Point mutations in a minibinder against a putative glutaredoxin

The target is a putative glutaredoxin from Metakinetoplastina.

Target sequence: MNNALDPAKAPQFLDMMLRRNKMVMVSATYCQFCTKLKMLLIELKHRFVSLEIDIIPNGREVFAEVVGRTGVHTVPQVFLNGKYFGGYDELVAMYRAGHLSAEIERG

Starting minibinder: NVYQLQMAIYYLFHADQAIEKGEPYETARSNLEEAKDRLPPGQPDFEEAIAETRRELEEAYGVQ

Predicted structure:
């Protein structure tokens, strides 16, 4: 099986993930902030799917597409209902303010 | 099993693309079977996505 992807498929891949899932975290397995944010969302019982750009075969191209859409060059990046919701600092700030779950539910 | 989940997602995408583009049945079916085979237990949302994609496959190609 050829693991190389046509770079032109990165937008379609991301669109499928965003369409099929209410919350998507663009993530890397080596990223400690990604792990911390996953743990927080799990504790608050919010469903999400993570897309690990260091594992998927065209991860570099997918991340480039993400950066092109958001202007943000770091992970994690959380999308909610197909729209950029925030990264680690933004979600932790919402959590510390007591608003994170309400913001996720409001969508 | 983070690796297997990511690969299952990858193959599910390719099954979806094969169906949408009208590629040969075996191309669509083989990607879908690979997604199913790699999916770790405890993934009900992806189990449903695979089941939905199988229904789309059967409908698009006239198979039961």
């Amino acid at each position: 099986m050829n693991n190389a992807l046509d770079p032109a498929k990165a937008p379609q891949f991301l669109d499928m993930m965003l369409r099929r899932n209410k919350m998507v975290m663009v993530s890397a397995t080596y990223c400690q902030f990604c792990t911390k944010l996953k743990m927080l969302l799990i504790e608050l019982k919010h469903r999400f799917v993570s897309l690990e750009i260091d594992i998927i075969p065209n991860g570099r191209e997918v991340f480039a597409e993400v950066v092109g859409r958001t202007g943000v060059h770091t992970v994690p990046q959380v999308f909610l209902n197909g729209k950029y919701f925030g990264g680690y600092d933004e979600l932790v700030a919402m959590y510390r303010a007591g608003h994170l779950s309400a913001e996720i539910e409001r969508g | 099993n983070v690796y297997q989940l990511q690969m299952a997602i990858y193959y599910l995408f390719h099954a979806d693309q094969a169906i949408e583009k009208g590629e040969p049945y075996e191309t669509a079916r083989s990607n879908l079977e690979e997604a199913k085979d790699r999916l770790p237990p405890g993934q009900p949302d992806f189990e449903e996505a695979i089941a939905e994609t199988r229904r789309e496959l059967e409908e698009a190609y006239g198979v039961q």

Every structure and every verdict on binding here comes from computational prediction, not from measurement.

The first mutant combines Y10V and A49N, and it is expected to be a far stronger binder than the start. On binder helix 1, Y10 hydrogen bonds to the backbone of target N3 and lies against target L5 and P57, whereas valine only skims these loops. On helix 3, the new asparagine hydrogen bonds to target N21 and the backbone of R20, which alanine's side chain cannot do. Binder I9, Y11 and L12 also gain packing, so the smaller valine may let helix 1 settle closer. Either mutation could be responsible, and both carry forward in the new incumbent.

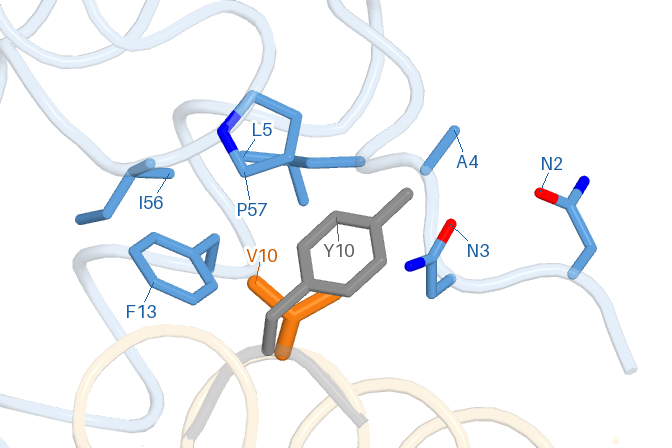
Y10V near target N3, L5 and P57, with the old side chain gray, the new one orange and target residues blue. Only one of the repeated predictions is pictured each time, with dashes for its possible hydrogen bonds; the text counts only contacts that most of the models share.

Y3D with M7G is expected to give a weaker binder than the incumbent. Binder Y3 rests on target I55 and M7 on target P57, but aspartate hardly reaches I55 and glycine makes no lasting contact. Uncovering this hydrophobic loop is a plausible cost, and glycine may also loosen helix 1.

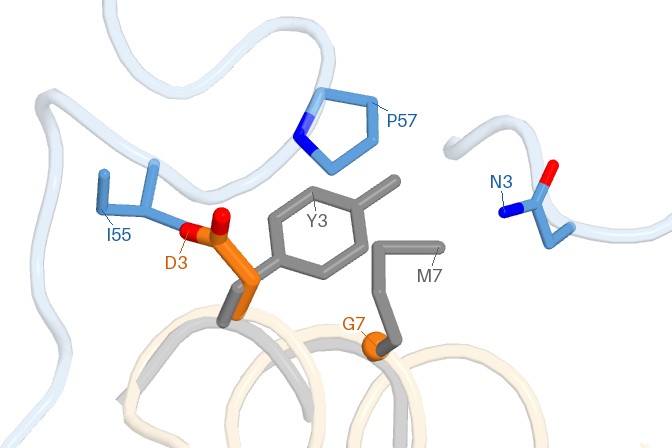
M7G and Y3D beside target N3, I55 and P57.

With T53V alone, the design is expected to be a stronger binder, and it becomes the incumbent. The threonine on helix 3 hydrogen bonds to target R20, while valine only grazes that residue, so the contacts do not explain the gain. Perhaps a nonpolar side chain suits the binder's own packing here.

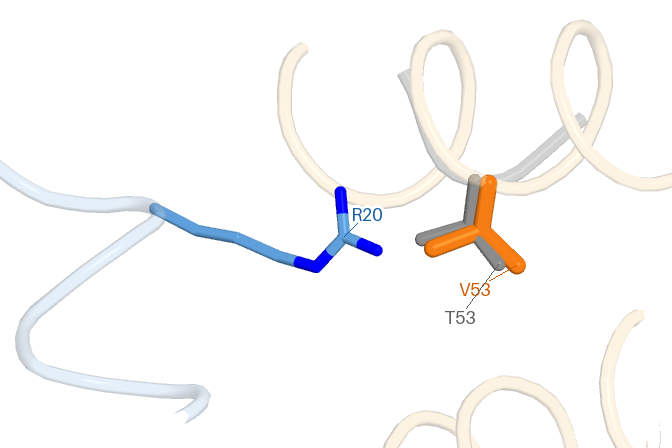
T53V next to target R20.

Pairing Q6L with V53E makes for a much weaker expected binder. Binder Q6 hydrogen bonds to the backbone of target S50 and E52 while nestling against L51, I55 and I56. Leucine still reaches the isoleucines but has no polar group to offer the strand. Binder E53 forms a salt bridge with target R20, which does not rescue the pair, and either mutation may contribute to the drop.

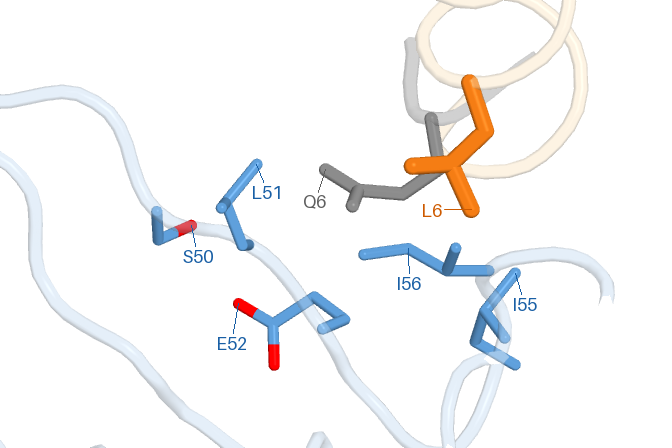
Q6L among target S50, L51, E52, I55 and I56.

Q6H plus Q17I is expected to bind about as well as the incumbent, which stays. Histidine keeps the glutamine's packing and its hydrogen bond to the backbone of target E52, though not the one to S50. Binder I17 adds packing on target Q12. A polar group that still engages the strand may be enough at position 6, unless the isoleucine is masking a loss.

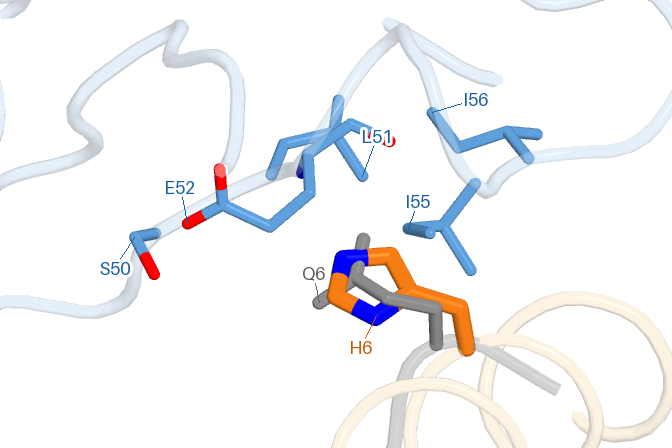
Q6H among target S50, L51, E52, I55 and I56.

The mutant carrying V2S and V53D is expected to be a far weaker binder. Binder position 2 only brushes target T29, E52 and I55 with either side chain, and D53 gains a salt bridge to target R20, so the contacts show no obvious penalty. Aspartate is a poor helix former and may be unwelcome at 53, but its effect cannot be separated from the serine's.

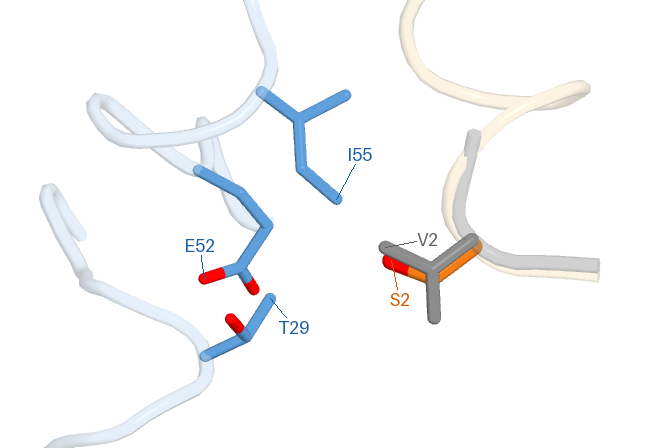
V2S near target T29, E52 and I55.

A weaker binder is also expected from V53R by itself. The arginine lies against target R20, bringing positive charges together, and binder I9 and D16 lose their packing on target L51 and M16, respectively. Repulsion probably contributes. Since the mutants with acids at 53 also fall behind, the broader inference is that this position prefers a nonpolar residue to either charge.

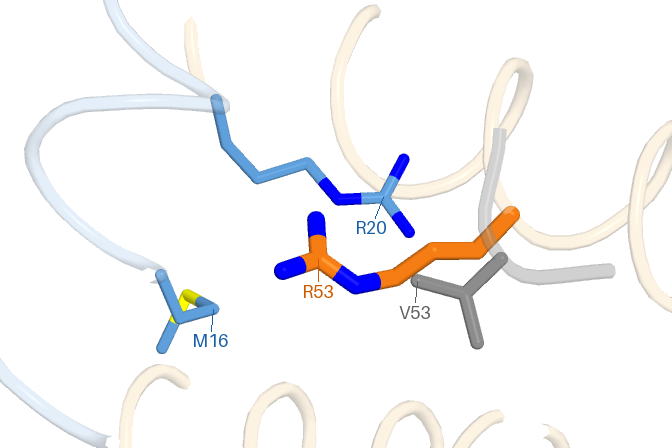
V53R with target M16 and R20.

D16Y together with E52D is expected to be a much weaker binder. Binder D16 forms salt bridges with R19 and R20 on the target helix, and tyrosine trades them for a hydrogen bond to R19 while still touching M16. Shortening binder E52 to aspartate removes its own bridge to R20. Both mutations take charge partners from the same arginine patch, which is the likely problem.

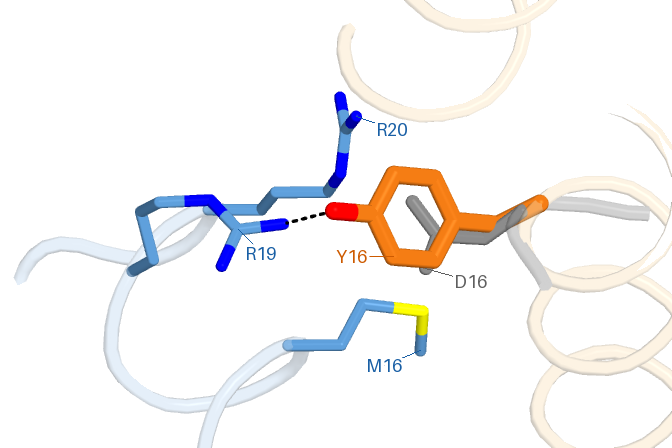
D16Y facing target M16, R19 and R20.

Y11Q and L12Y leave expected binding about where it was. Binder Y11 sits against target M1 and N3, and glutamine gives up most of that contact. Meanwhile, tyrosine at 12 covers target M16 and M17, where leucine scarcely reached M16. The loss and the gain may cancel, and neither mutation is kept.

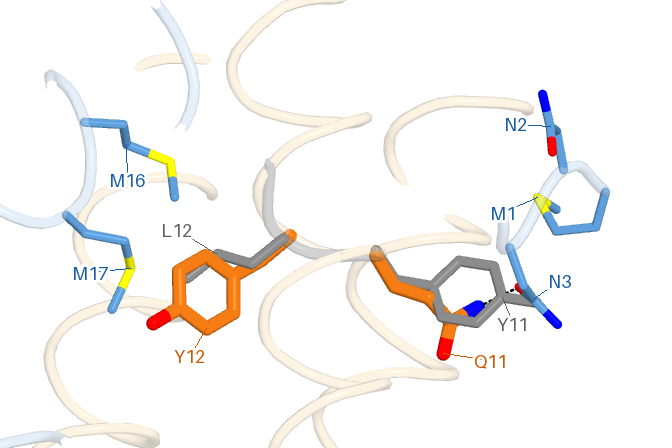
Y11Q and L12Y with target M1, N3, M16 and M17.

The L12M and P44I mutant is expected to be neither a stronger nor a weaker binder. Methionine makes fuller contact with target M16, while binder position 44 stays at the fringe of target R47. Extra packing from position 12 again brings no evident benefit, and the incumbent stands.

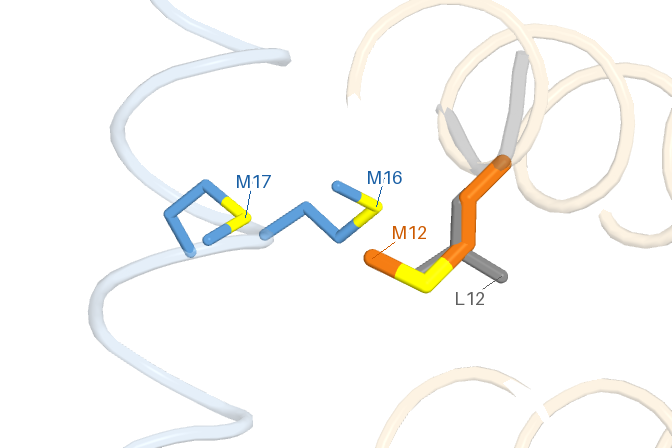
L12M beside target M16 and M17.

Combining V10I with H14Y is expected to give a comparable binder, so neither carries forward. Isoleucine packs against target L5 and F13, which valine only skims. Tyrosine at 14 keeps the histidine's hydrogen bond to the backbone of target A4 and adds one to that of D6. There seems to be room for these larger side chains, but little reward for filling it.

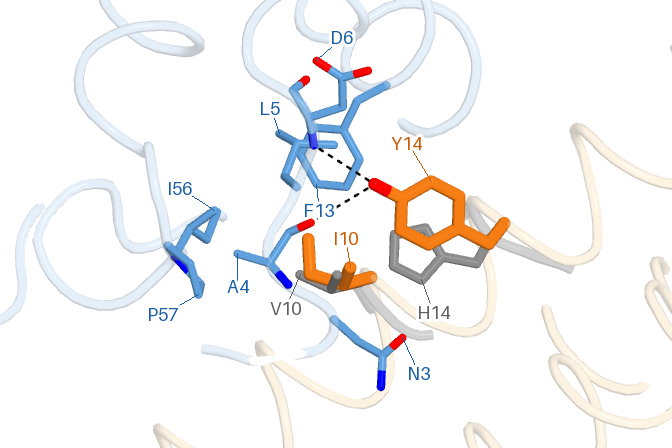
V10I and H14Y near target A4, L5, D6 and F13.

D16Y paired with E56W is expected to be a far weaker binder. In the incumbent, binder D16 bridges to target R19 and R20, and binder E56 bridges to R20. The mutant cannot be placed reliably on the target, so its contacts are unknown. Swapping both acids for bulky aromatics presumably leaves the arginines short of partners, as in the earlier D16Y mutant.

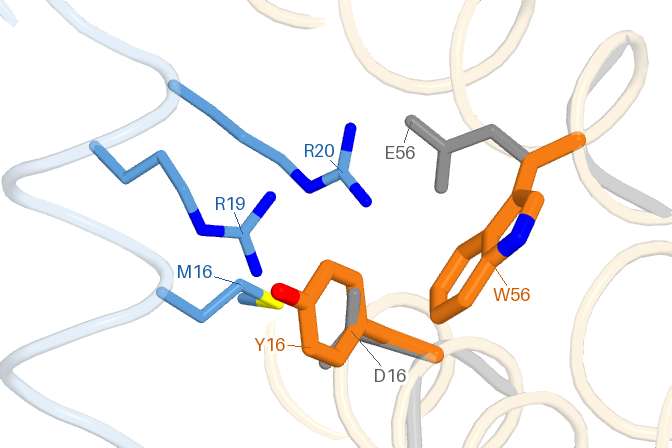
D16Y and E56W laid onto the incumbent's pose, with target M16, R19 and R20.

F13W with F46I is expected to make a stronger binder, and this mutant takes over as the incumbent. Tryptophan occupies the same site as the phenylalanine, among target L5, K9, Q12, F13 and M16, and its larger ring may fill it better. Isoleucine at 46 preserves the contact with target V49. Binder V2, V10 and P44 also pick up packing on target T29, N3 and R47, respectively. The credit belongs to the pair, since neither mutation is tried alone.

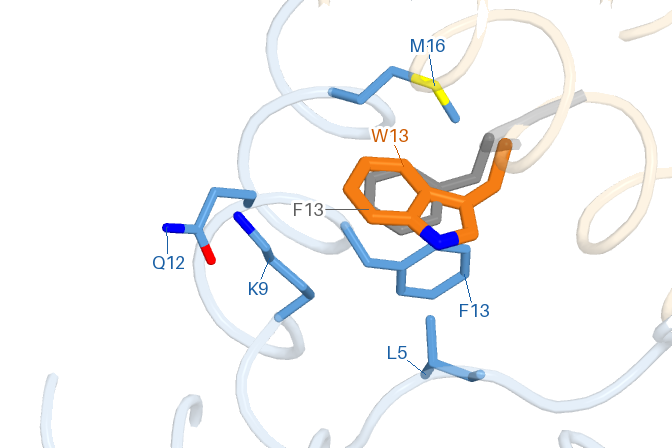
F13W among target L5, K9, Q12, F13 and M16.

For H14N with S30E, expected binding is essentially unchanged, and the incumbent remains. Binder H14 hydrogen bonds to the backbone of target N2 and A4, and S30 on helix 2 rests against target M1. Both replacements keep only glancing contact, which suggests that these interactions with the target's N-terminus contribute little.

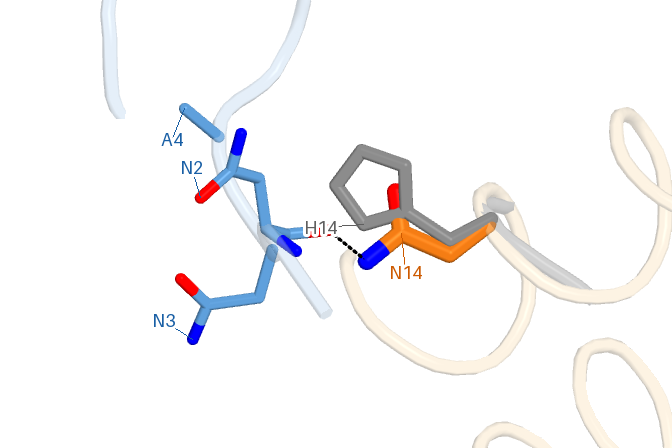
H14N beside target N2, N3 and A4.

D45L alone is expected to be a binder of similar strength and is not adopted. The aspartate on helix 3 forms a salt bridge with target R47 and packs against R47 and V49. Leucine loses the bridge but extends the packing to target F48. This charge pair therefore looks replaceable, at least when nonpolar contact takes its place.

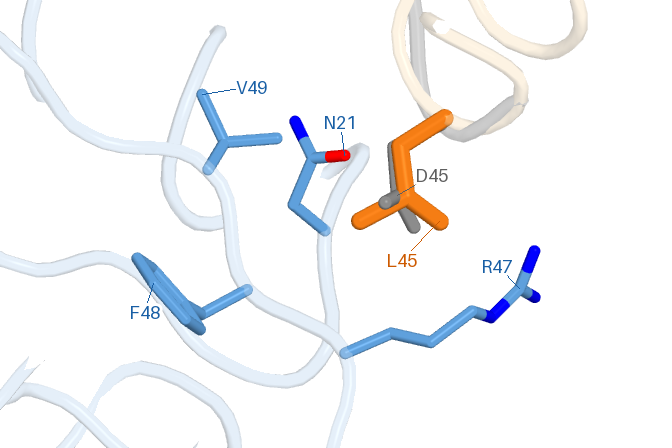
D45L with target R47, F48 and V49.

A much weaker binder is expected when Q6Y is combined with E56D. Tyrosine loses the glutamine's hydrogen bonds to the backbone of target S50 and E52 and packs only on I56, while binder I9 slips off target L51. Binder D56 still bridges to target R20. That points to position 6 as the likelier cause, in line with the Q6L mutant, although neither case isolates it.

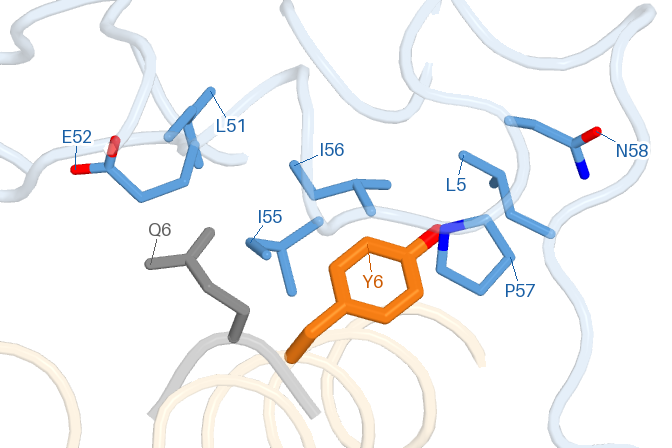
Q6Y near target L51, E52, I55 and I56.

The I46V and V53E mutant is expected to be a weaker binder than the incumbent. Valine at 46 still meets target V49, and E53 gains packing and a salt bridge with target R20. However, the bridges from binder D16 to target R19 and from binder E48 to target R47 disappear. A charge at 53 may unsettle the surrounding arrangement, though the smaller side chain at 46 could share the blame.

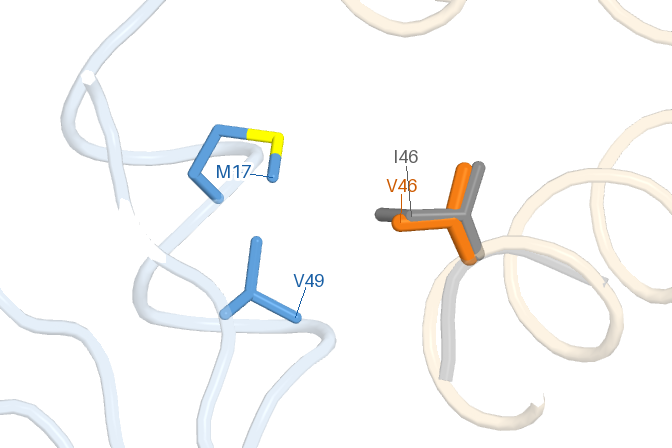
I46V with target M17 and V49.

The best design overall carries Y10V, F13W, F46I, A49N and T53V. It is expected to be a far stronger binder than the start, and its interface is predicted with confidence.

Final sequence: NVYQLQMAIVYLWHADQAIEKGEPYETARSNLEEAKDRLPPGQPDIEENIAEVRRELEEAYGVQ

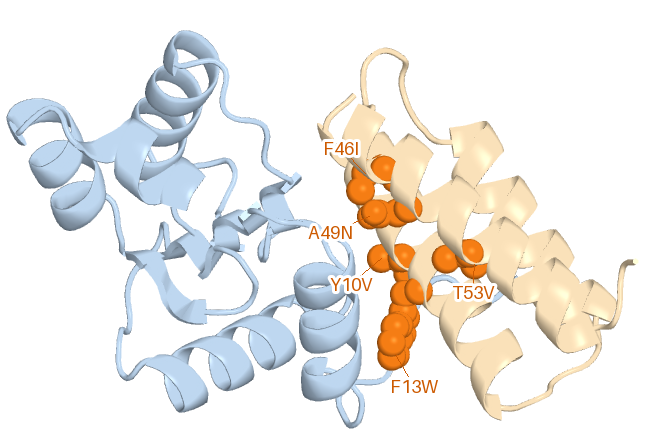
The whole final complex, with the target pale blue, the binder pale orange and side chains that differ from the start as orange spheres.

Against this target, the predictions favor a helix 1 that combines backbone hydrogen bonding with hydrophobic packing. Binder position 6 wants a polar side chain that reaches the target strand at S50 and E52, meaning glutamine or possibly histidine. Around it, binder Y3 and M7 cover target I55 and P57, binder I9 meets target F13, M17 and L51, and a large aromatic at 13 lies against the target helix. Valine or isoleucine suits position 10.

The predictions also favor acids at binder 16, 52 and 56 facing the target's R19 and R20 patch, an asparagine at 49 to hydrogen bond with target R20 and N21, a hydrophobic residue such as isoleucine at 46 over target V49, and valine at 53. Binder positions 11, 12, 14, 30, 44 and 45 appear more forgiving. Most of these preferences are inferred from paired mutations. The things to avoid are leucine or tyrosine at 6, stripping the packing from 3 and 7, replacing the acids at 16 and 56 with aromatics, and putting either charge at 53, even when it offers another salt bridge to target R20.